# Reshaping a minibinder against a TetR/AcrR regulator

The starting design is a helical minibinder of 64 residues with no reliably predicted placement on its target, a TetR/AcrR family transcriptional regulator from Pseudonocardiaceae.

Target sequence: MASRTYGDRTLSPNQEFRRAEITEATCRLLRTRGVAACTVRTIADEAGVSKGVIHYYFADVHELVELGFAQLAATYYAHIGGQAASIADPVQALWHAIVSYVAPWDAHSSMALLWCEYYVASLRAGRLGGVVAMQQAMQDLFAAVLARVSPDVVRHAGALTRHVTGTVLTQTQMPVDVPELVSEISRLTGVPAPVSVDAGCDDPHCAFHGPGPRRSRSLP

Starting binder: MTYSEIEDLFEKALRSGDFIEAFFYAIGLPLMKITGSEDDEEGQKKVEKKVRKLKKAFEDDDDD

Folding the sequences together gives this model.
Amino acid sequence: MASRTYGDRTLSPNQEFRRAEITEATCRLLRTRGVAACTVRTIADEAGVSKGVIHYYFADVHELVELGFAQLAATYYAHIGGQAASIADPVQALWHAIVSYVAPWDAHSSMALLWCEYYVASLRAGRLGGVVAMQQAMQDLFAAVLARVSPDVVRHAGALTRHVTGTVLTQTQMPVDVPELVSEISRLTGVPAPVSVDAGCDDPHCAFHGPGPRRSRSLP
Amino acid sequence: MTYSEIEDLFEKALRSGDFIEAFFYAIGLPLMKITGSEDDEEGQKKVEKKVRKLKKAFEDDDDD
Repeated sequence: MASRTYGDRTLSPNQEFRRAEITEATCRLLRTRGVAACTVRTIADEAGVSKGVIHYYFADVHELVELGFAQLAATYYAHIGGQAASIADPVQALWHAIVSYVAPWDAHSSMALLWCEYYVASLRAGRLGGVVAMQQAMQDLFAAVLARVSPDVVRHAGALTRHVTGTVLTQTQMPVDVPELVSEISRLTGVPAPVSVDAGCDDPHCAFHGPGPRRSRSLP
Repeated sequence: MTYSEIEDLFEKALRSGDFIEAFFYAIGLPLMKITGSEDDEEGQKKVEKKVRKLKKAFEDDDDD
């Protein structure tokens, strides 16, 4: 008897490839049109498969949204961490990581919508493991960056993480004033505010930090 | 695991659509870079232990 899910077992290479195509289609829809556009039908159409194929690999649309958010989070953390690691001055690396982390979360960002949908779905299901893991991963990232500045300021990683999380969630309605954000976090952590902060990724072709269909920056 | 081995596993997970696994592999990459652990076996093990704890907490909470 075929399992109702294949998430916990080894898939054949062909099945792995097909599952990946469906999740990539979901990621494209999430990024461009948001969670409301993600239905079994629209995902099947985007992936070029039948709805029956979707049901074979996935229990429901919420599983696909979770996978889509996990992919976006994975690549986002890799980008932020890699950029911070490439900056020699630890204080500048910290401020770059903070500003670059909050910059793509405007009112039109599918990442903000994905996070909110995932959080609500997780609360309703009584299953916060993914939300907790992603928040802890973000705190671990900031703790690592803070540790390069000074062992003493690492204790602020939790408060910093809560601050940037709050900024991300509220800036869809209340665009962030970057100088004010820097001042607030400087007071919170005791880390001196920089003379200047890179407002985000330098690469105008970066999928996460450059302009997207709805990602025009309103930051000062 | 070395940074390069995690990088290979991350890419494999992305290709196969195993994006929860990809997420946990991806956490290790920036942590190793930022802490300077890319070529330090002791630092690599510390990062792996942290990621393993996160993954175990995720799996225990999501089993039902």

All structures and binding effects here are computed, not measured, and may be mistaken. Each round modifies the baseline, the best design so far.

## Round 1: F58M

F58M, in binder helix 3, is predicted to give a worse binder. Neither version docks convincingly, so contacts cannot explain the difference. Phe58 stays.

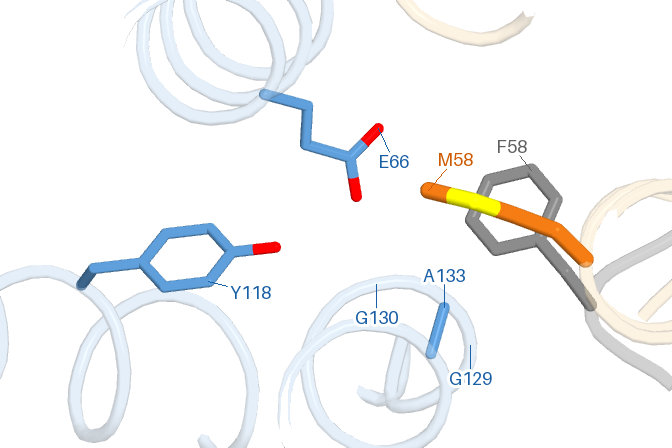
F58M, with the old side chain gray, the new one orange, and target residues including Glu66, Gly130 and Ala133 blue. In every panel, a dashed line is a polar contact in that particular model; a bond that most other predictions lack is treated as absent in the text.

## Round 2: I27M

The I27M variant, altered in helix 2, is expected to bind worse. A flexible side chain replaces a branched one, again without a dependable complex to interpret. Ile27 stays.

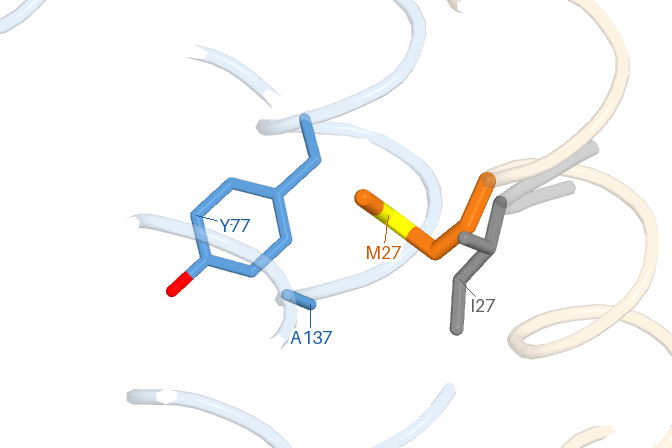
I27M with target Tyr77 and Ala137.

## Round 3: F19G

With F19G in helix 2, predicted binding tightens. A credible pose emerges, with Gly19 grazing target Leu67, Ala70 and Gln71. Removing the ring plausibly lets the helices approach each other. This becomes the baseline.

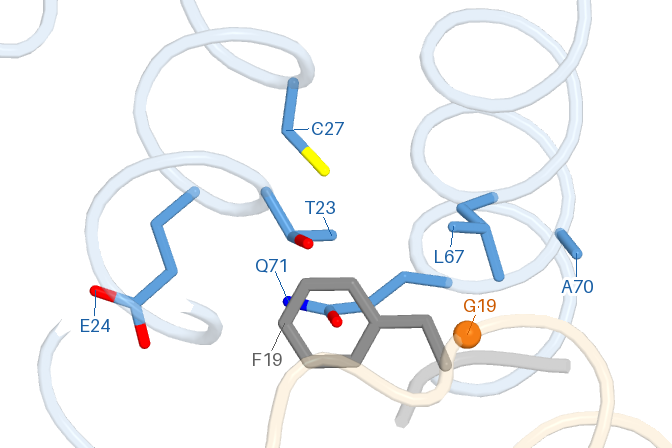
F19G with target Leu67, Ala70 and Gln71.

## Round 4: R52L+F58H

After R52L+F58H, both in helix 3, computed affinity is lower. Position 52 makes no lasting contact either way. Phe58 rests against target Glu66, Gly129, Gly130 and Ala133, whereas the smaller, more polar histidine keeps only Gly129. Binder Asp62 also loses its salt bridge to target Arg127. Histidine is the likelier cause, though it is not tested alone. Both are dropped.

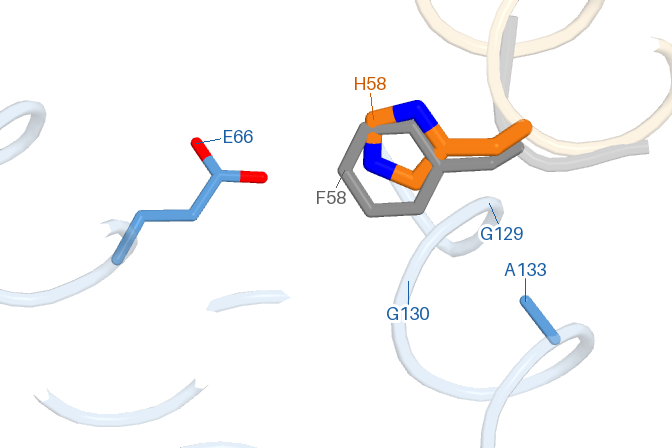
F58H with target Glu66, Gly129, Gly130 and Ala133.

## Round 5: A22N

In the A22N variant, modelled recognition is far poorer. Ala22, in helix 2, just brushes target Ala74, and with asparagine the placement becomes uncertain. A larger, polar group probably fits badly against this nonpolar spot. Ala22 stays.

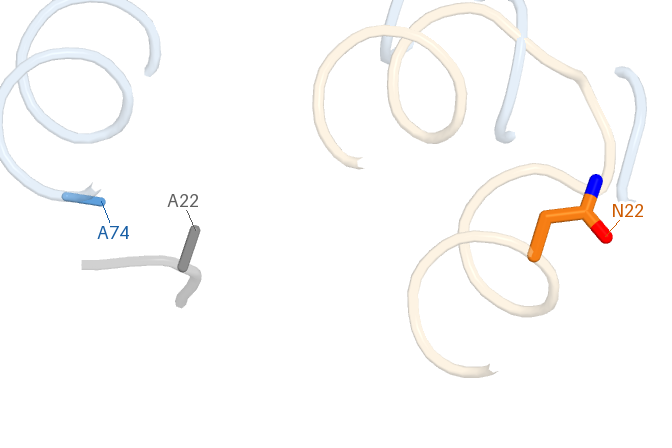
A22N, overlaid on the earlier pose, with target Ala74.

## Round 6: G17W

G17W gives a much worse binder, by prediction. The backbone of Gly17, in a binder loop, hydrogen-bonds to target Arg19 and Thr23; tryptophan leaves no trustworthy pose. The loop may need glycine's small size or backbone freedom. Gly17 stays.

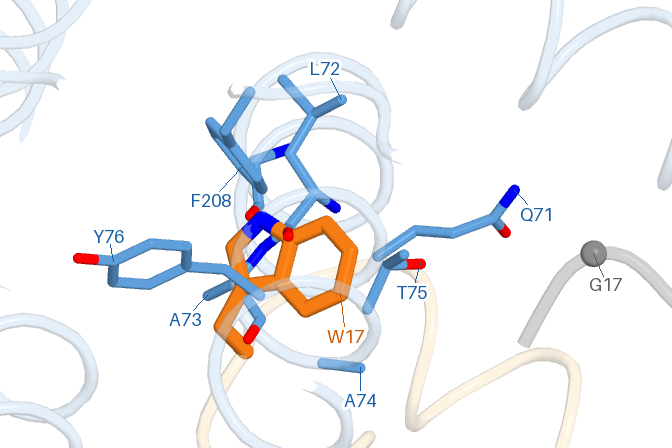
G17W, overlaid on the earlier pose, with target Gln71, Leu72 and Thr75.

## Round 7: L31I+L54W

The L31I+L54W variant is predicted to bind better. In helix 2, Ile31 settles against target Asp140, Leu141 and Ala144, which leucine only skimmed. In helix 3, Leu54 lay against target Gln136 and Ala137; Trp54 covers Ala137 and Asp140 and hydrogen-bonds to the latter, something a leucine side chain cannot do.

Binder Phe23 and Phe24 gain packing, while Ser16, Ile20 and Pro30 lose some. This round cannot apportion the credit, and both substitutions enter the baseline.

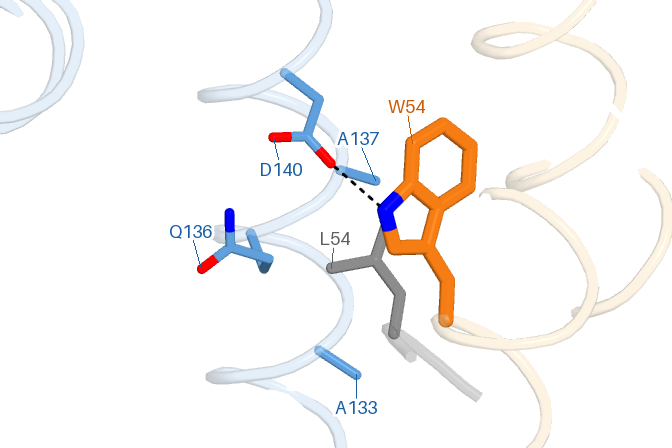
L54W with target Gln136, Ala137 and Asp140.

## Round 8: G19F

Once G19F restores the original residue, modelled binding is far looser. Glycine's light contact with target Leu67, Ala70 and Gln71 gives way to an unresolved pose, supporting the idea that the ring obstructs docking. Gly19 stays.

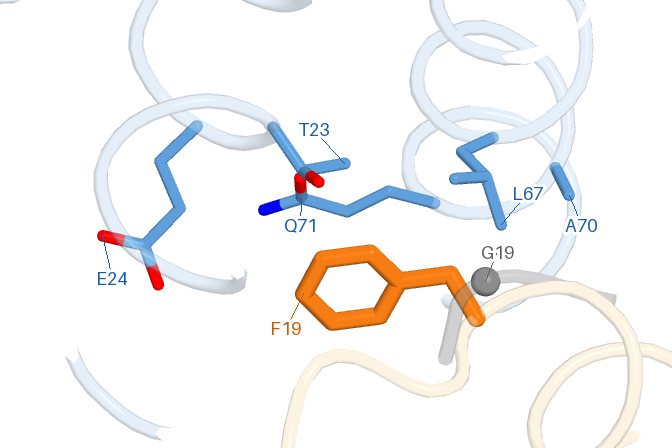
G19F with target Leu67, Ala70 and Gln71.

## Round 9: F58A

After F58A, predicted affinity is much lower. Phe58 spans target Glu66, Gly130, Ala133 and Met134, and the alanine variant has no clear placement. A methyl group presumably cannot fill that space. Phe58 stays.

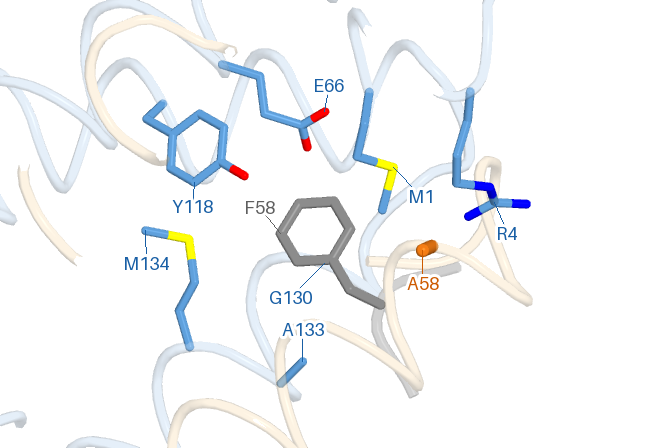
F58A, overlaid on the earlier pose, with target Glu66, Gly130, Ala133 and Met134.

## Round 10: F58Y

In the F58Y variant, computed recognition is far poorer. Merely adding a hydroxyl to the ring beside target Glu66 and Met134 makes docking unreliable. This baseline's packing may leave it no room. The substitution is dropped.

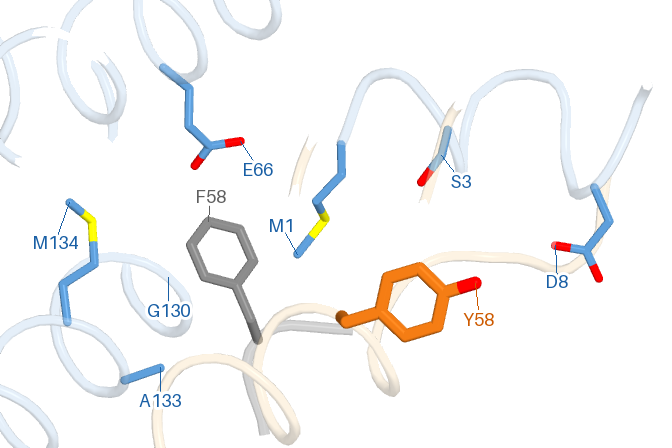
F58Y, overlaid on the earlier pose, with target Glu66, Gly130 and Met134.

## Round 11: F24I+F58Y

F24I+F58Y is expected to make a far worse binder. Phe24, in helix 2, lay against target Ala133, Met134 and Ala137, and the variant has no convincing pose. Since F58Y alone has a similar effect, the cost of F24I is unknown. Neither is kept.

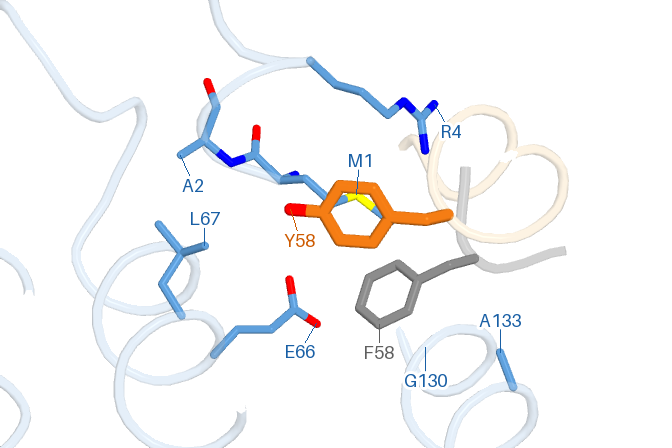
F58Y in the double variant, overlaid on the earlier pose, with target Glu66, Gly130 and Ala133.

## Round 12: P30A

The P30A variant is predicted to bind far better. Pro30 pressed against target Gly81, while Ala30 only grazes target Tyr77, Gly81 and Leu141. The gains appear elsewhere: binder Ile20 reaches target Met134, and binder Phe23 adds target Ala137 and Met138, although binder Ala26, Lys33 and Phe58 lose some packing.

Proline interrupts a helix's backbone hydrogen bonds, so alanine may let helix 2 seat its hydrophobic face better. P30A joins the baseline.

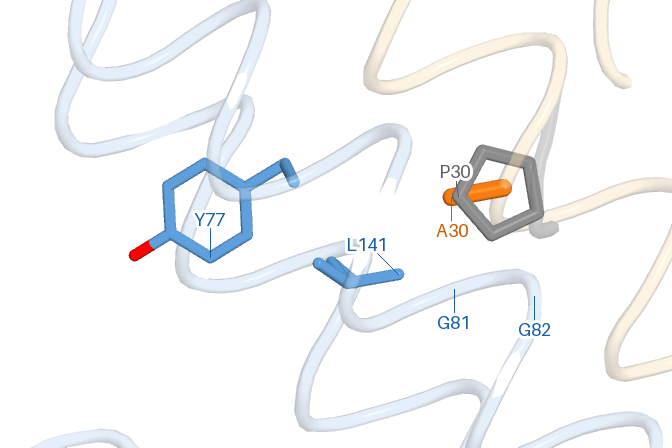
P30A with target Tyr77, Gly81 and Leu141.

## Round 13: W54L

With W54L, the binder is modelled to hold more loosely. Leucine still meets target Gln136 and Ala137 but gives up the packing and hydrogen bond at Asp140. Binder Ser16 also loses its backbone bond to target Arg19, and binder Asp62 nears the like-charged target Glu66. This reversal isolates a contribution from Trp54, which stays.

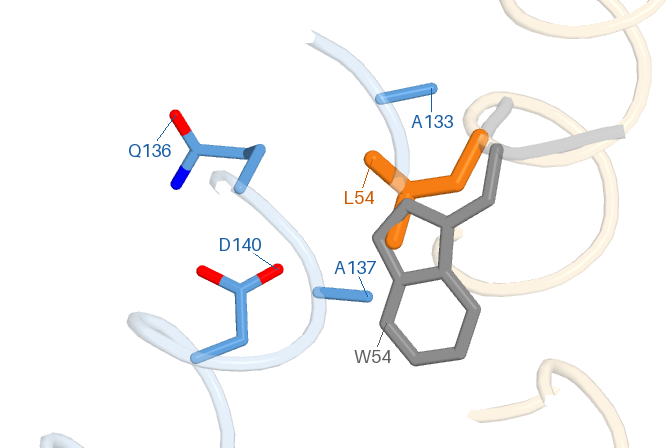
W54L with target Gln136, Ala137 and Asp140.

## Round 14: G19M

After G19M, expected affinity is much lower. Met19 leans on target Ala70, while binder Phe23 loses its contact there. New packing by binder Ile34 and Asp61 does not compensate. As with phenylalanine, bulk at position 19 seems to get in the way. Gly19 stays.

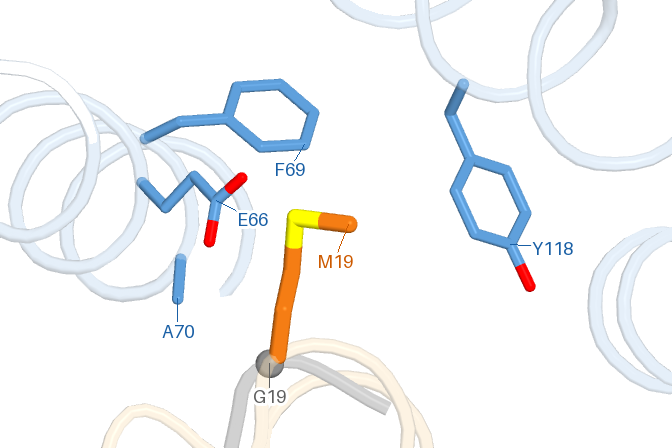
G19M, with the old binder overlaid on the new pose, beside target Glu66, Phe69 and Ala70.

## Round 15: K53R

K53R is predicted to be roughly neutral. Neither positively charged side chain engages the target steadily from this helix 3 position. The baseline keeps Lys53.

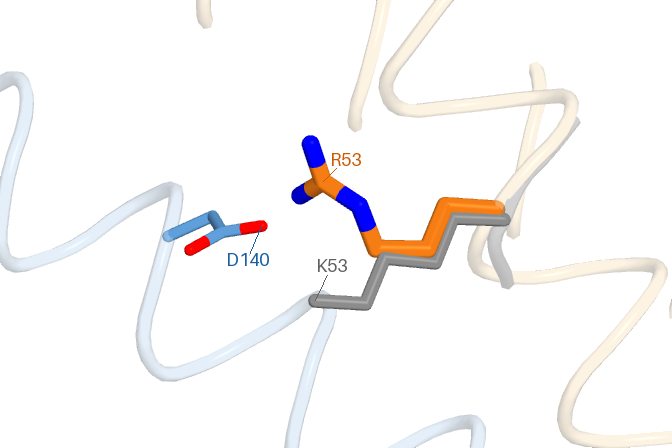
K53R with target Asp140.

## Round 16: F58Y+D64M

The F58Y+D64M variant binds about equally well in the model. Tyr58 keeps the packing against target Glu66 and Gly130, adds Gly129 and hydrogen-bonds to Glu66, while binder Phe23 loses target Met138. The binder's terminal residue 64 has no stable contact either way.

Tyrosine may be tolerated now because P30A changed how the ring sits, though an effect of D64M cannot be excluded. The baseline is unchanged.

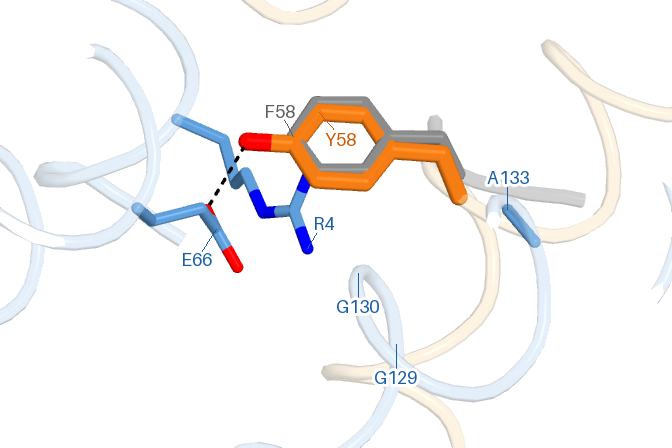
F58Y with target Glu66, Gly129 and Gly130.

## Round 17: D18V+F58L

In the D18V+F58L variant, predicted recognition is far poorer. Valine removes the binder loop's salt bridge to target Arg19, and Leu58 loses target Glu66, merely skimming Gly129, Gly130 and Ala133. The binder shifts, and its Ser16 and Gly17 lose their backbone bonds to target Arg19. Either substitution could be responsible, and both are dropped.

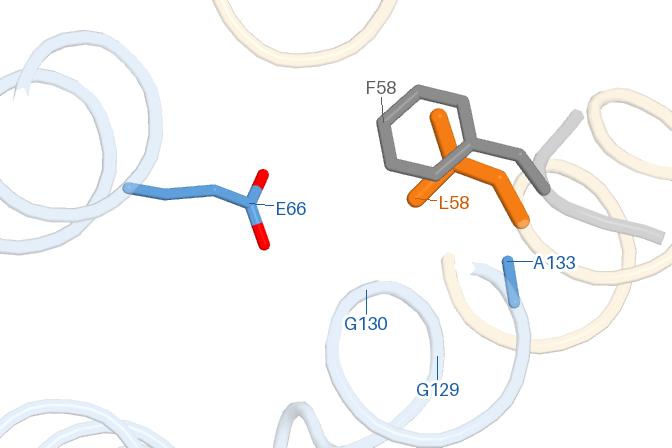
F58L with target Glu66, Gly129, Gly130 and Ala133.

## What the predictions favor

The best design comes from round 12 and carries F19G+P30A+L31I+L54W. It has a confidently modelled interface and is predicted to bind far better than the start.

Final binder: MTYSEIEDLFEKALRSGDGIEAFFYAIGLAIMKITGSEDDEEGQKKVEKKVRKWKKAFEDDDDD

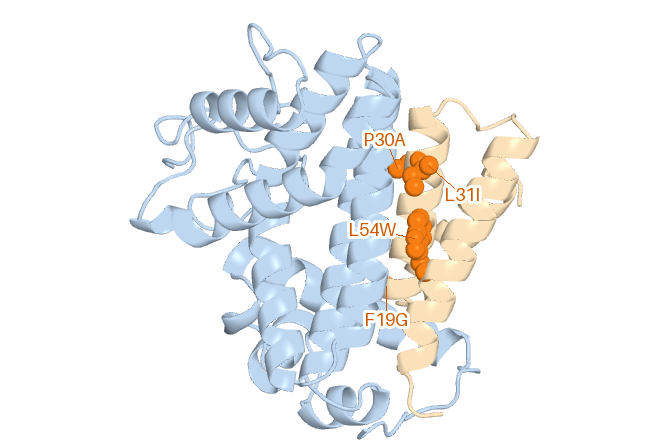
The final complex, with the target pale blue, the binder pale orange and side chains that differ from the start as orange spheres.

The predictions favor a hydrophobic helix 2 laid against the target's alanine-rich helices. Binder Phe23 is central, reaching from target Ala70 and Tyr77 across to Met134 and Met138, supported by binder Ile20, Phe24, Ile27, Ile31 and Ile34. Small residues suit the closest approaches: glycine at binder position 19 and alanine at 22 and 30.

On helix 3, aromatic rings are favored: Trp54 for packing and hydrogen bonding with target Asp140, and Phe58 against target Glu66 and Gly130. Polar contacts flank the core, with binder Lys50 pairing with target Asp140, and binder Asp18 and the Ser16 and Gly17 backbone holding target Arg19.

The predictions argue against bulk at binder positions 17 and 19, asparagine at 22, proline at 30 and smaller side chains at 54 or 58. Tyrosine at 58 is tolerated in only one of the contexts tried, so phenylalanine is the safer choice.